# Designing a minibinder for a Streptomyces STAS domain-containing protein

The target is a STAS domain-containing protein from an unclassified Streptomyces.

Target sequence: MASPSSSYGDQAPDRHGSGPACDSRLAVTVTTGESGRSRVVVVGEIDLEEAPAFRVALDSALGAATGLDLDLTRVSFCDCSCLRVLMEIHFAALASGRTVAVSAASRCVWRLLDLTGTGEMLTAAGSGPLAGAGEGGL

Starting binder: SRREIRRRIREVRRLIRRRGLPREDAAVLNEYLDILWELFEDGYPTEEEARVKLRTVARVVRR

Structure prediction before any mutation:
Amino acid sequence: MASPSSSYGDQAPDRHGSGPACDSRLAVTVTTGESGRSRVVVVGEIDLEEAPAFRVALDSALGAATGLDLDLTRVSFCDCSCLRVLMEIHFAALASGRTVAVSAASRCVWRLLDLTGTGEMLTAAGSGPLAGAGEGGL
Amino acid sequence: SRREIRRRIREVRRLIRRRGLPREDAAVLNEYLDILWELFEDGYPTEEEARVKLRTVARVVRR
Repeated sequence: MASPSSSYGDQAPDRHGSGPACDSRLAVTVTTGESGRSRVVVVGEIDLEEAPAFRVALDSALGAATGLDLDLTRVSFCDCSCLRVLMEIHFAALASGRTVAVSAASRCVWRLLDLTGTGEMLTAAGSGPLAGAGEGGL
Repeated sequence: SRREIRRRIREVRRLIRRRGLPREDAAVLNEYLDILWELFEDGYPTEEEARVKLRTVARVVRR
């Protein structure tokens, strides 16, 4: 039935090593909404190997939309290669007056965003630091 | 300036070490700083945007 979990430190096995190159460990689906923003659903793994394809898909989606809403709930693995792409797209969007938001994220993605504080830049409406209240006289 | 951004990055790396975070977390944070520096060198974020990002991550690390 289920295996007992009595010995874990000595044989923390790596699950499948790299298998044969599959067609893709990453799938990206883009749906344009009525506001001109596109919803981008990402499924699979984003590591160094998949990051270029992820970046290309996001660039293409951003070029066709006023902004992106990323659904990362089905991203099963990610590392800083994923974070780099998200940062690149964020800055590219800012440069063109657009926005990129992560609307939902899997645990692995959320952990990266929360740990680095980058979730704020990817979910905020683009406001800068709060200016002081200027109601005083000169 | 590039020198000021580099200094701020060093300060955040120092903070990460002092906080004694789990090794995985420290590795992610240091890699994030490497990415931020590389993007800044390539001209993607402005100096102000980079400062904001560095301030934010420092606040998160202090928690």

Every structure and every effect on binding described here comes from computation, with no experiment behind it.

## Step 1. What do Asp25→Trp and Ile35→Glu do in the binder's second helix?

The pair is predicted to be very harmful, so the starting design remains the parent sequence. In that design, Asp25 forms a salt bridge with the target's Arg111 and rests on its Leu115, while Ile35 lies against the target's Arg84 and Met87. The variant has no reliable binding pose. Added bulk or a charge beside methionine could be responsible.

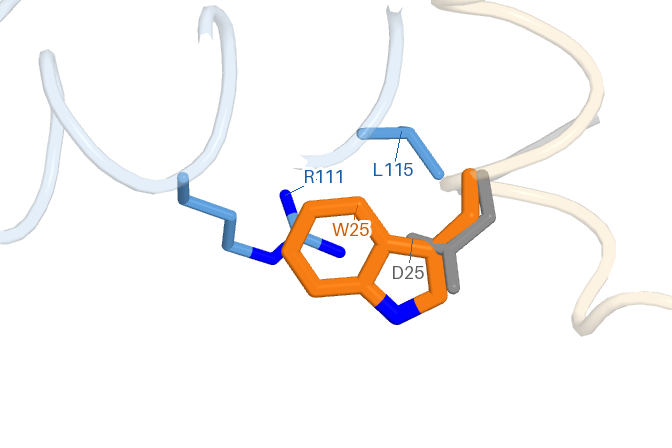
Asp25→Trp near the target's Arg111 and Leu115, with the variant laid onto the parent's pose, the old side chain gray, the new one orange and target residues blue. The close-ups each come from a single predicted structure, whose polar contacts are dashed; the discussion ignores those that don't recur across predictions.

## Step 2. How do Asp25→Tyr and Ile35→Trp fare at the same positions?

They are computed to be strongly unfavorable and are dropped. Again, the binder cannot be placed with confidence. Position 35 stays hydrophobic this time, but a large ring may not fit where isoleucine meets the target's Arg84 and Met87. The tyrosine could also contribute.

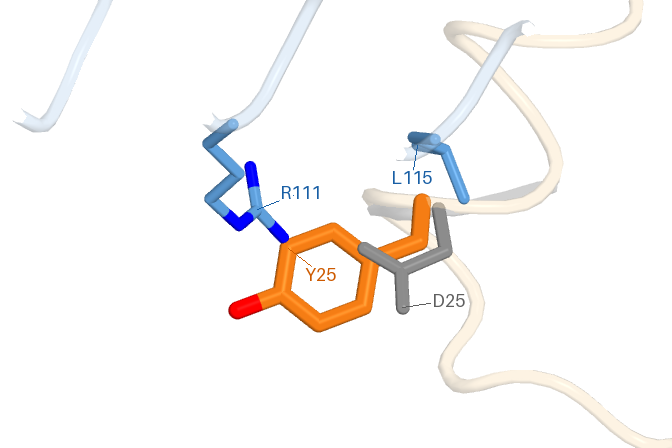
Asp25→Tyr beside the target's Arg111 and Leu115, with the variant overlaid on the parent's pose.

## Step 3. What follows from Asp25→Gly with Leu29→Phe?

The predicted harm is large, and the parent sequence stays. The binder's Leu29 normally touches the target's Leu115 and Thr116, but this variant yields no dependable pose. Glycine tends to weaken helices, and a rigid phenyl ring may crowd the target, so either mutation is a plausible cause.

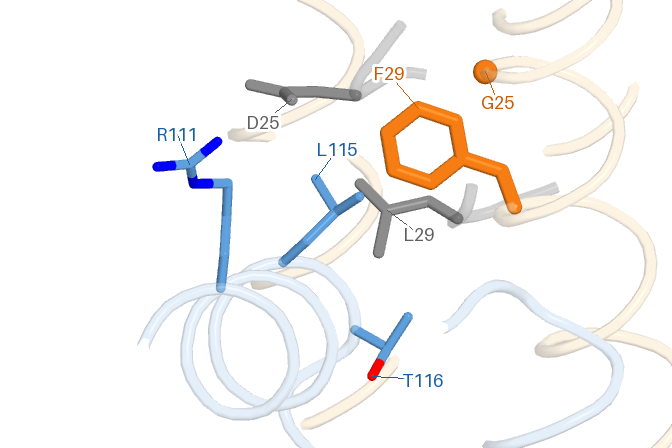
Leu29→Phe and Asp25→Gly with the target's Arg111, Leu115 and Thr116.

## Step 4. How does the binder respond to Asp25→Glu and Tyr32→Phe?

This pair is predicted to be harmful and is set aside. The binder's Glu25 still touches the target's Leu115 but makes no salt bridge to Arg111. Phe32 keeps the tyrosine's target partners: Leu83, Met87, Thr116 and Thr118. Elsewhere, the binder's Val28 and Val57 lose the target's Leu112 and Thr116, respectively. The missing hydroxyl might matter beside polar threonines, though its effect cannot be separated from that of Glu25.

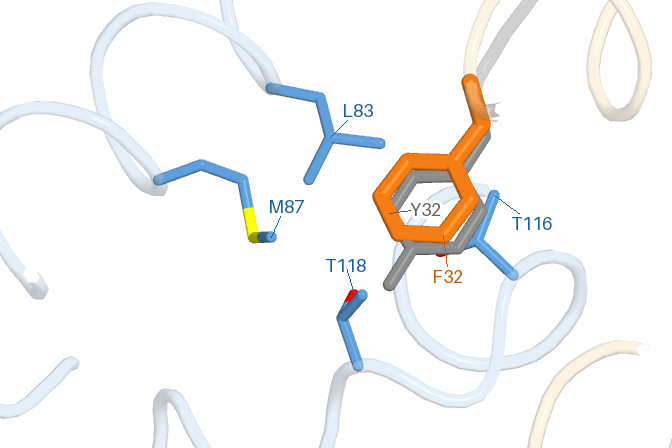
Tyr32→Phe among the target's Leu83, Met87, Thr116 and Thr118.

## Step 5. What comes of Glu38→Asp and, in the third helix, Glu49→Gln?

The combination is predicted to be helpful and becomes the parent sequence. The binder's Asp38 keeps the salt bridge to the target's Arg84 with a shorter side chain. Gln49, like the glutamate before it, only grazes the target's Phe91 and Leu94, while the binder's loop residue Tyr44 gains a hydrogen bond to the target's Arg55. A neutral amide may suit those hydrophobic neighbors better than a charge, but neither mutation is tested alone.

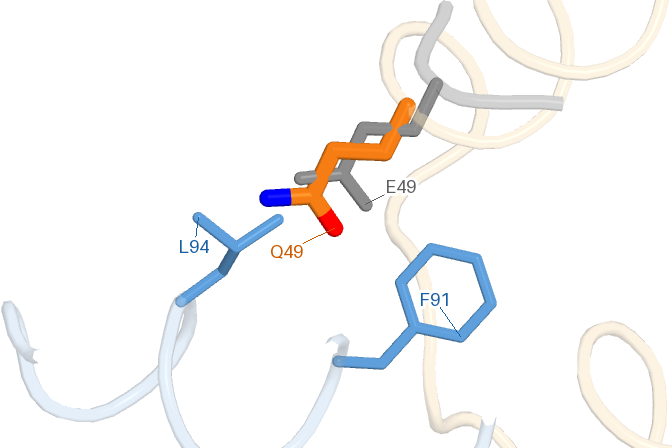
Glu49→Gln near the target's Phe91 and Leu94.

## Step 6. What happens to the third helix with Lys53→Leu and Thr56→Ile?

These mutations are computed to be favorable, and both are carried forward. The binder's Lys53 hydrogen-bonds to the target's His90 and lies against His90 and Phe91, whereas Leu53 settles on Met121 and Leu130. Ile56 keeps threonine's contact with the target's Gly117 and adds Pro129. The binder's Gln49 and Val52 also reach the target's Leu130.

There are losses too: the binder's Val28 leaves the target's Leu112, and its Leu36 and Leu39 leave Phe91. The new hydrophobic packing around the target's Pro129–Leu130 loop probably outweighs them.

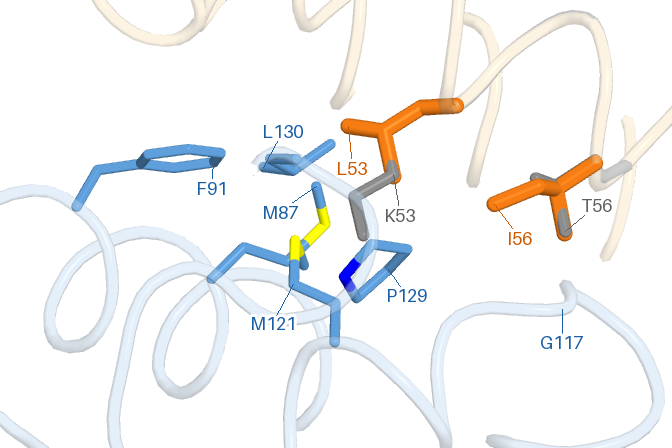
Lys53→Leu and Thr56→Ile with the target's Met87, Phe91, Gly117, Met121, Pro129 and Leu130, the old binder laid onto the new pose.

## Step 7. Where do Val28→Ile and Val52→Asp leave the design?

They are predicted to be harmless but bring no gain, so the parent sequence stands. The binder's longer Ile28 touches the target's Leu112 as well as Leu115. Asp52 gives up valine's contact with the target's Leu130, and the binder's Gln49 and Leu53 lose it too, while Ile56 loses Pro129. Extra packing in one place may offset losses in the other.

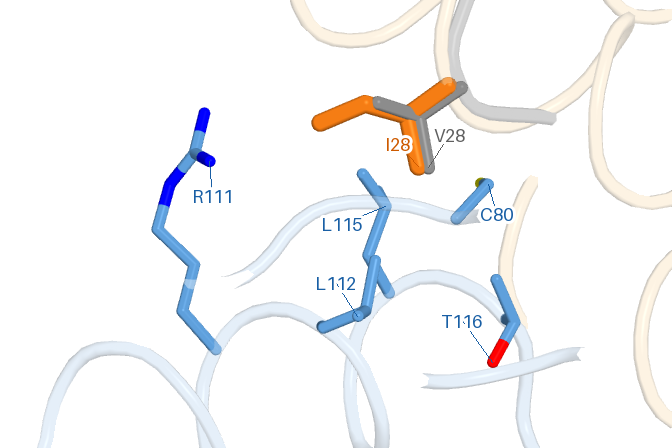
Val28→Ile with the target's Cys80, Arg111, Leu112, Leu115 and Thr116.

## Step 8. What is the effect of Leu29→Arg with Ile56→Phe?

The computed effect is neutral, and neither is kept. The binder's Arg29 still lies against the target's Leu115 and adds a hydrogen bond to its backbone. Phe56 retains the target's Gly117 and Pro129 and adds Glu120, while the binder's Val60 reaches Gly117. A flexible chain apparently fits at 29 and a ring at 56, but more contacts do not necessarily improve predicted binding.

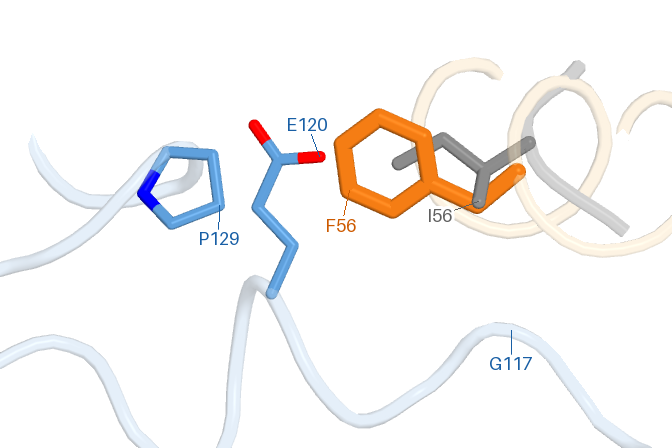
Ile56→Phe beside the target's Gly117, Glu120 and Pro129.

## Step 9. How does the second helix take Ile35→Val and Asp38→Asn?

The pair is predicted to be harmless, without displacing the parent sequence. The binder's Ile35 now spans the target's Cys80 and Arg84, and the smaller valine keeps only Arg84. Uncharged Asn38 loses the salt bridge to that arginine, but the binder's Asp42 forms one instead, and its Tyr44 meets the target's Glu88. The neighboring acid may be compensating.

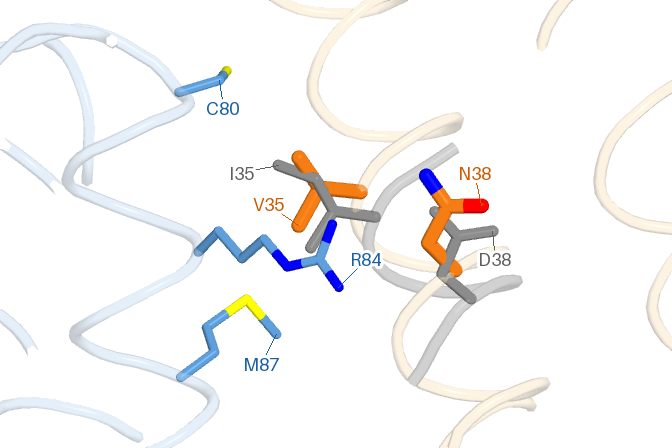
Ile35→Val and Asp38→Asn facing the target's Cys80, Arg84 and Met87.

## Step 10. What about Asp25→Ile together with Leu36→Ile?

Predicted binding is about unchanged, and the parent sequence is retained. The binder's Ile25 touches the target's Leu115 but cannot form a salt bridge with Arg111. Position 36 goes from brushing the target's Met87 to having no consistent partner. The binder's Val28 and Leu29 lose Leu115, while its Asp38 and Leu53 gain packing against the target's Arg84 and Phe91, respectively.

The Arg111 salt bridge thus appears dispensable here, so its loss alone is a poor explanation for steps 1 to 4.

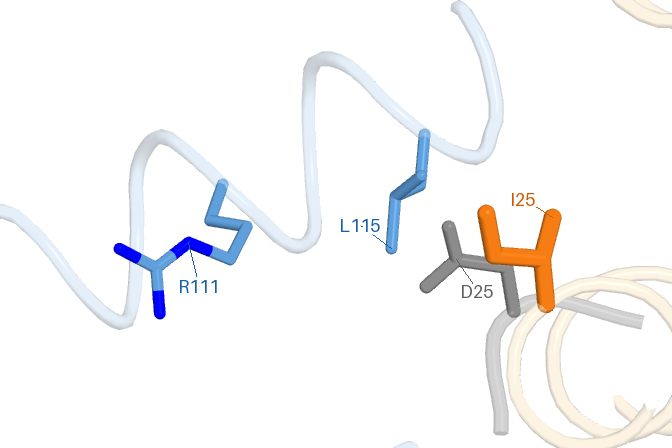
Asp25→Ile next to the target's Arg111 and Leu115.

## Step 11. What results from Tyr32→His and Val57→Gln?

The result is computed to be very unfavorable, and both mutations are discarded. The binder's His32 keeps the target's Leu83, Met87 and Thr116, even hydrogen-bonding to the Thr116 backbone, but loses Thr118. Gln57 gives up valine's contact with Thr116.

The binder also shifts. Its Leu36, Leu39 and Glu48 pick up the target's Met87, Phe91 and Met121, respectively, but its Gln49 and Val52 leave Leu130 and its Leu53 leaves Met121. The more polar replacements may anchor the two helices less well.

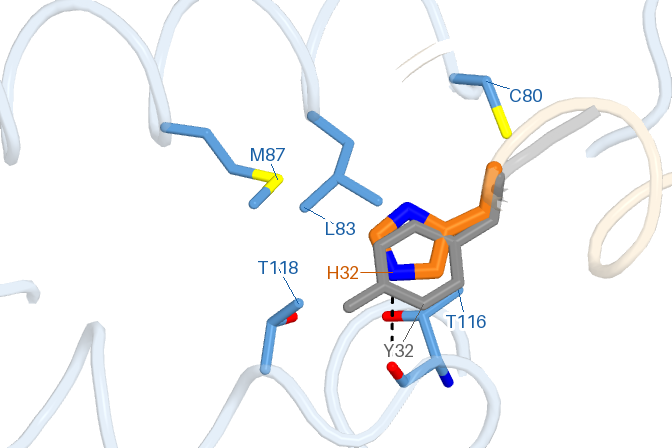
Tyr32→His with the target's Cys80, Leu83, Met87, Thr116 and Thr118, the old binder overlaid on the new pose.

## Step 12. How do Ile35→Leu and Leu36→Trp work out?

They are predicted to be very harmful and are not adopted. The binder's Leu35 keeps the target's Arg84 but loses Cys80, and Trp36 only skims Met87, as leucine does. The binder's Asp38 gains packing on Arg84, while its Asp42 comes close to the target's like-charged Glu88.

Valine also loses Cys80 in step 9 without apparent cost, so that loss explains little. Charge repulsion, leucine's different shape or tryptophan's bulk could matter, but the contacts leave the cause open.

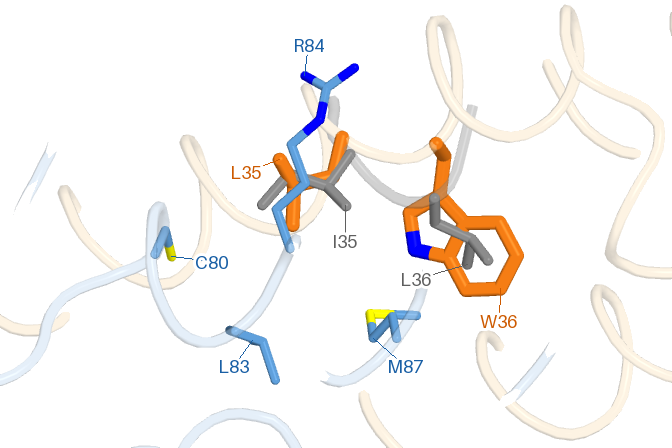
Ile35→Leu and Leu36→Trp near the target's Cys80, Leu83, Arg84 and Met87.

## Step 13. What does Tyr32→Glu do alongside Ile35→Trp?

A strongly unfavorable effect is computed, leaving the parent sequence in place. No trustworthy pose emerges. Glutamate replaces the binder's ring against the target's Leu83 and Met87 with a charge that would be costly to bury. Tryptophan at 35, also present in step 2, may add crowding near the target's Cys80 and Arg84.

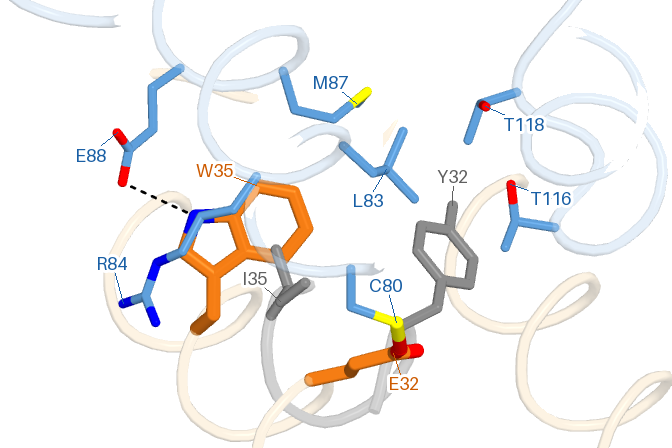
Tyr32→Glu and Ile35→Trp with the target's Cys80, Leu83, Arg84, Met87, Glu88, Thr116 and Thr118.

## Step 14. And if Tyr32→Glu is paired with Leu29→Trp?

This too is predicted to be very harmful and is dropped. The binder's placement is again too uncertain to read contacts from. Glu32 is common to both steps, which makes it a suspect. However, phenylalanine at 29 also accompanies a large predicted loss, so rigid rings may fit poorly against the target's Leu115, where flexible arginine is tolerated.

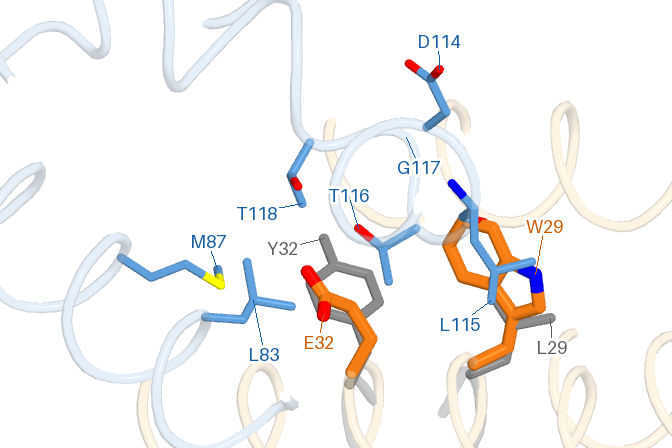
Tyr32→Glu and Leu29→Trp near the target's Leu83, Met87 and Asp114 through Thr118, with the variant laid onto the parent's pose.

## Step 15. What changes with Glu31→Arg and Gln49→Ile?

The pair is computed to be highly unfavorable, so the parent sequence holds. The binder's Arg31 touches the target's Cys80 just as glutamate does, while position 49 moves from the target's Leu130 to Phe91.

The whole binder repositions. Its Val28, Asp42 and Tyr44 gain the target's Leu112, Arg84 and Glu88, respectively, but its Leu39, Val52 and Leu53 lose Met87, Leu130 and Met121. Isoleucine may pull the third helix out of place, or the charge reversal may be unwelcome near the target's arginines.

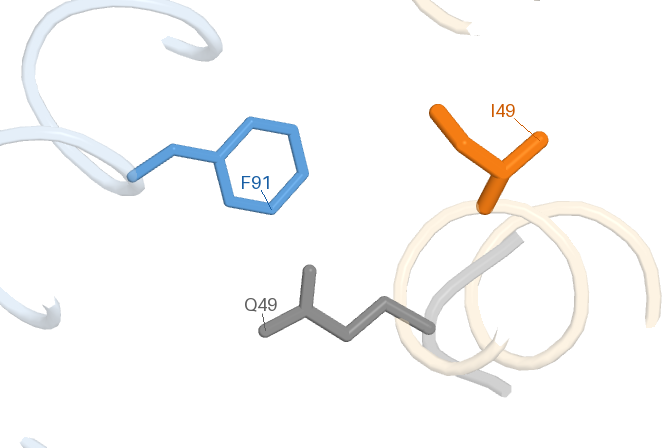
Gln49→Ile beside the target's Phe91, with the old binder laid onto the new pose.

## Step 16. What is the outcome of Ile35→Val with Ile56→Leu?

These mutations are predicted to be harmless, though they offer no advantage and are not kept. The binder's Val35 again retains the target's Arg84 and loses Cys80, while Leu56 retains Pro129 and loses Gly117. The binder's Leu39 now touches Arg84, and its Asp42 forms a salt bridge with it, perhaps making up the difference.

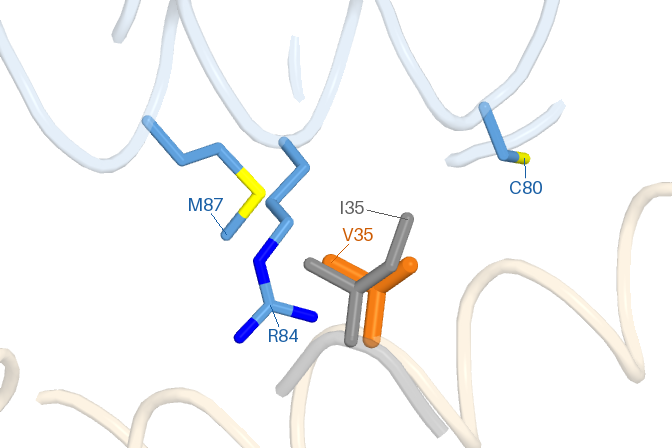
Ile35→Val with the target's Cys80, Arg84 and Met87.

## The resulting design and what the target wants

The best design is the one from step 6, carrying Glu38→Asp, Glu49→Gln, Lys53→Leu and Thr56→Ile. It is predicted to bind better than the starting design, and its interface is modelled with confidence.

Final binder: SRREIRRRIREVRRLIRRRGLPREDAAVLNEYLDILWDLFEDGYPTEEQARVLLRIVARVVRR

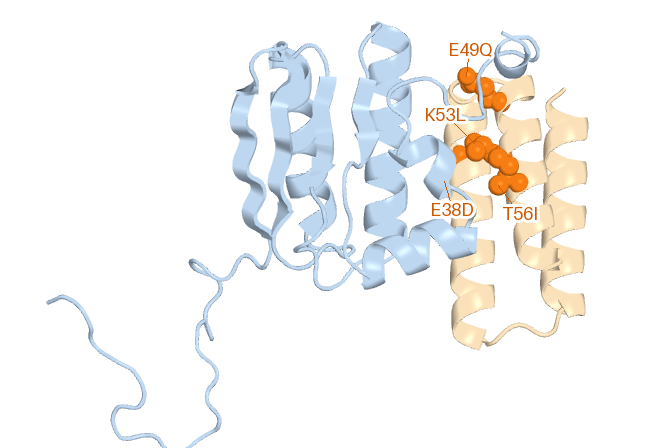
The whole final complex, with the target pale blue, the binder pale orange and the side chains that differ from the start as orange spheres.

Since every step pairs two mutations, preferences at single positions are inferences. On the binder's second helix, the predictions favor tyrosine at 32, against the target's Leu83, Met87, Thr116 and Thr118. They favor isoleucine or valine at 35 and a nearby acid, at 38 or 42, for the target's Arg84. Binder positions 25, 28 and 29 cover the target's Leu115, accepting aspartate or isoleucine, valine or isoleucine, and leucine or arginine, respectively.

The binder's Tyr44 and Pro45 rest on the target's Phe91, though neither is varied. On the third helix, the predictions favor glutamine at 49, leucine at 53 and a hydrophobic residue at 56, together covering the target's Met121, Pro129 and Leu130. The binder's Val57 adds a contact with the target's Thr116.

The predictions argue against aromatic rings at binder positions 25, 29, 35 and 36, against replacing Tyr32, and against glycine at 25 or glutamate or leucine at 35. They also disfavor the pairs that shift the binder, Tyr32→His with Val57→Gln and Glu31→Arg with Gln49→Ile.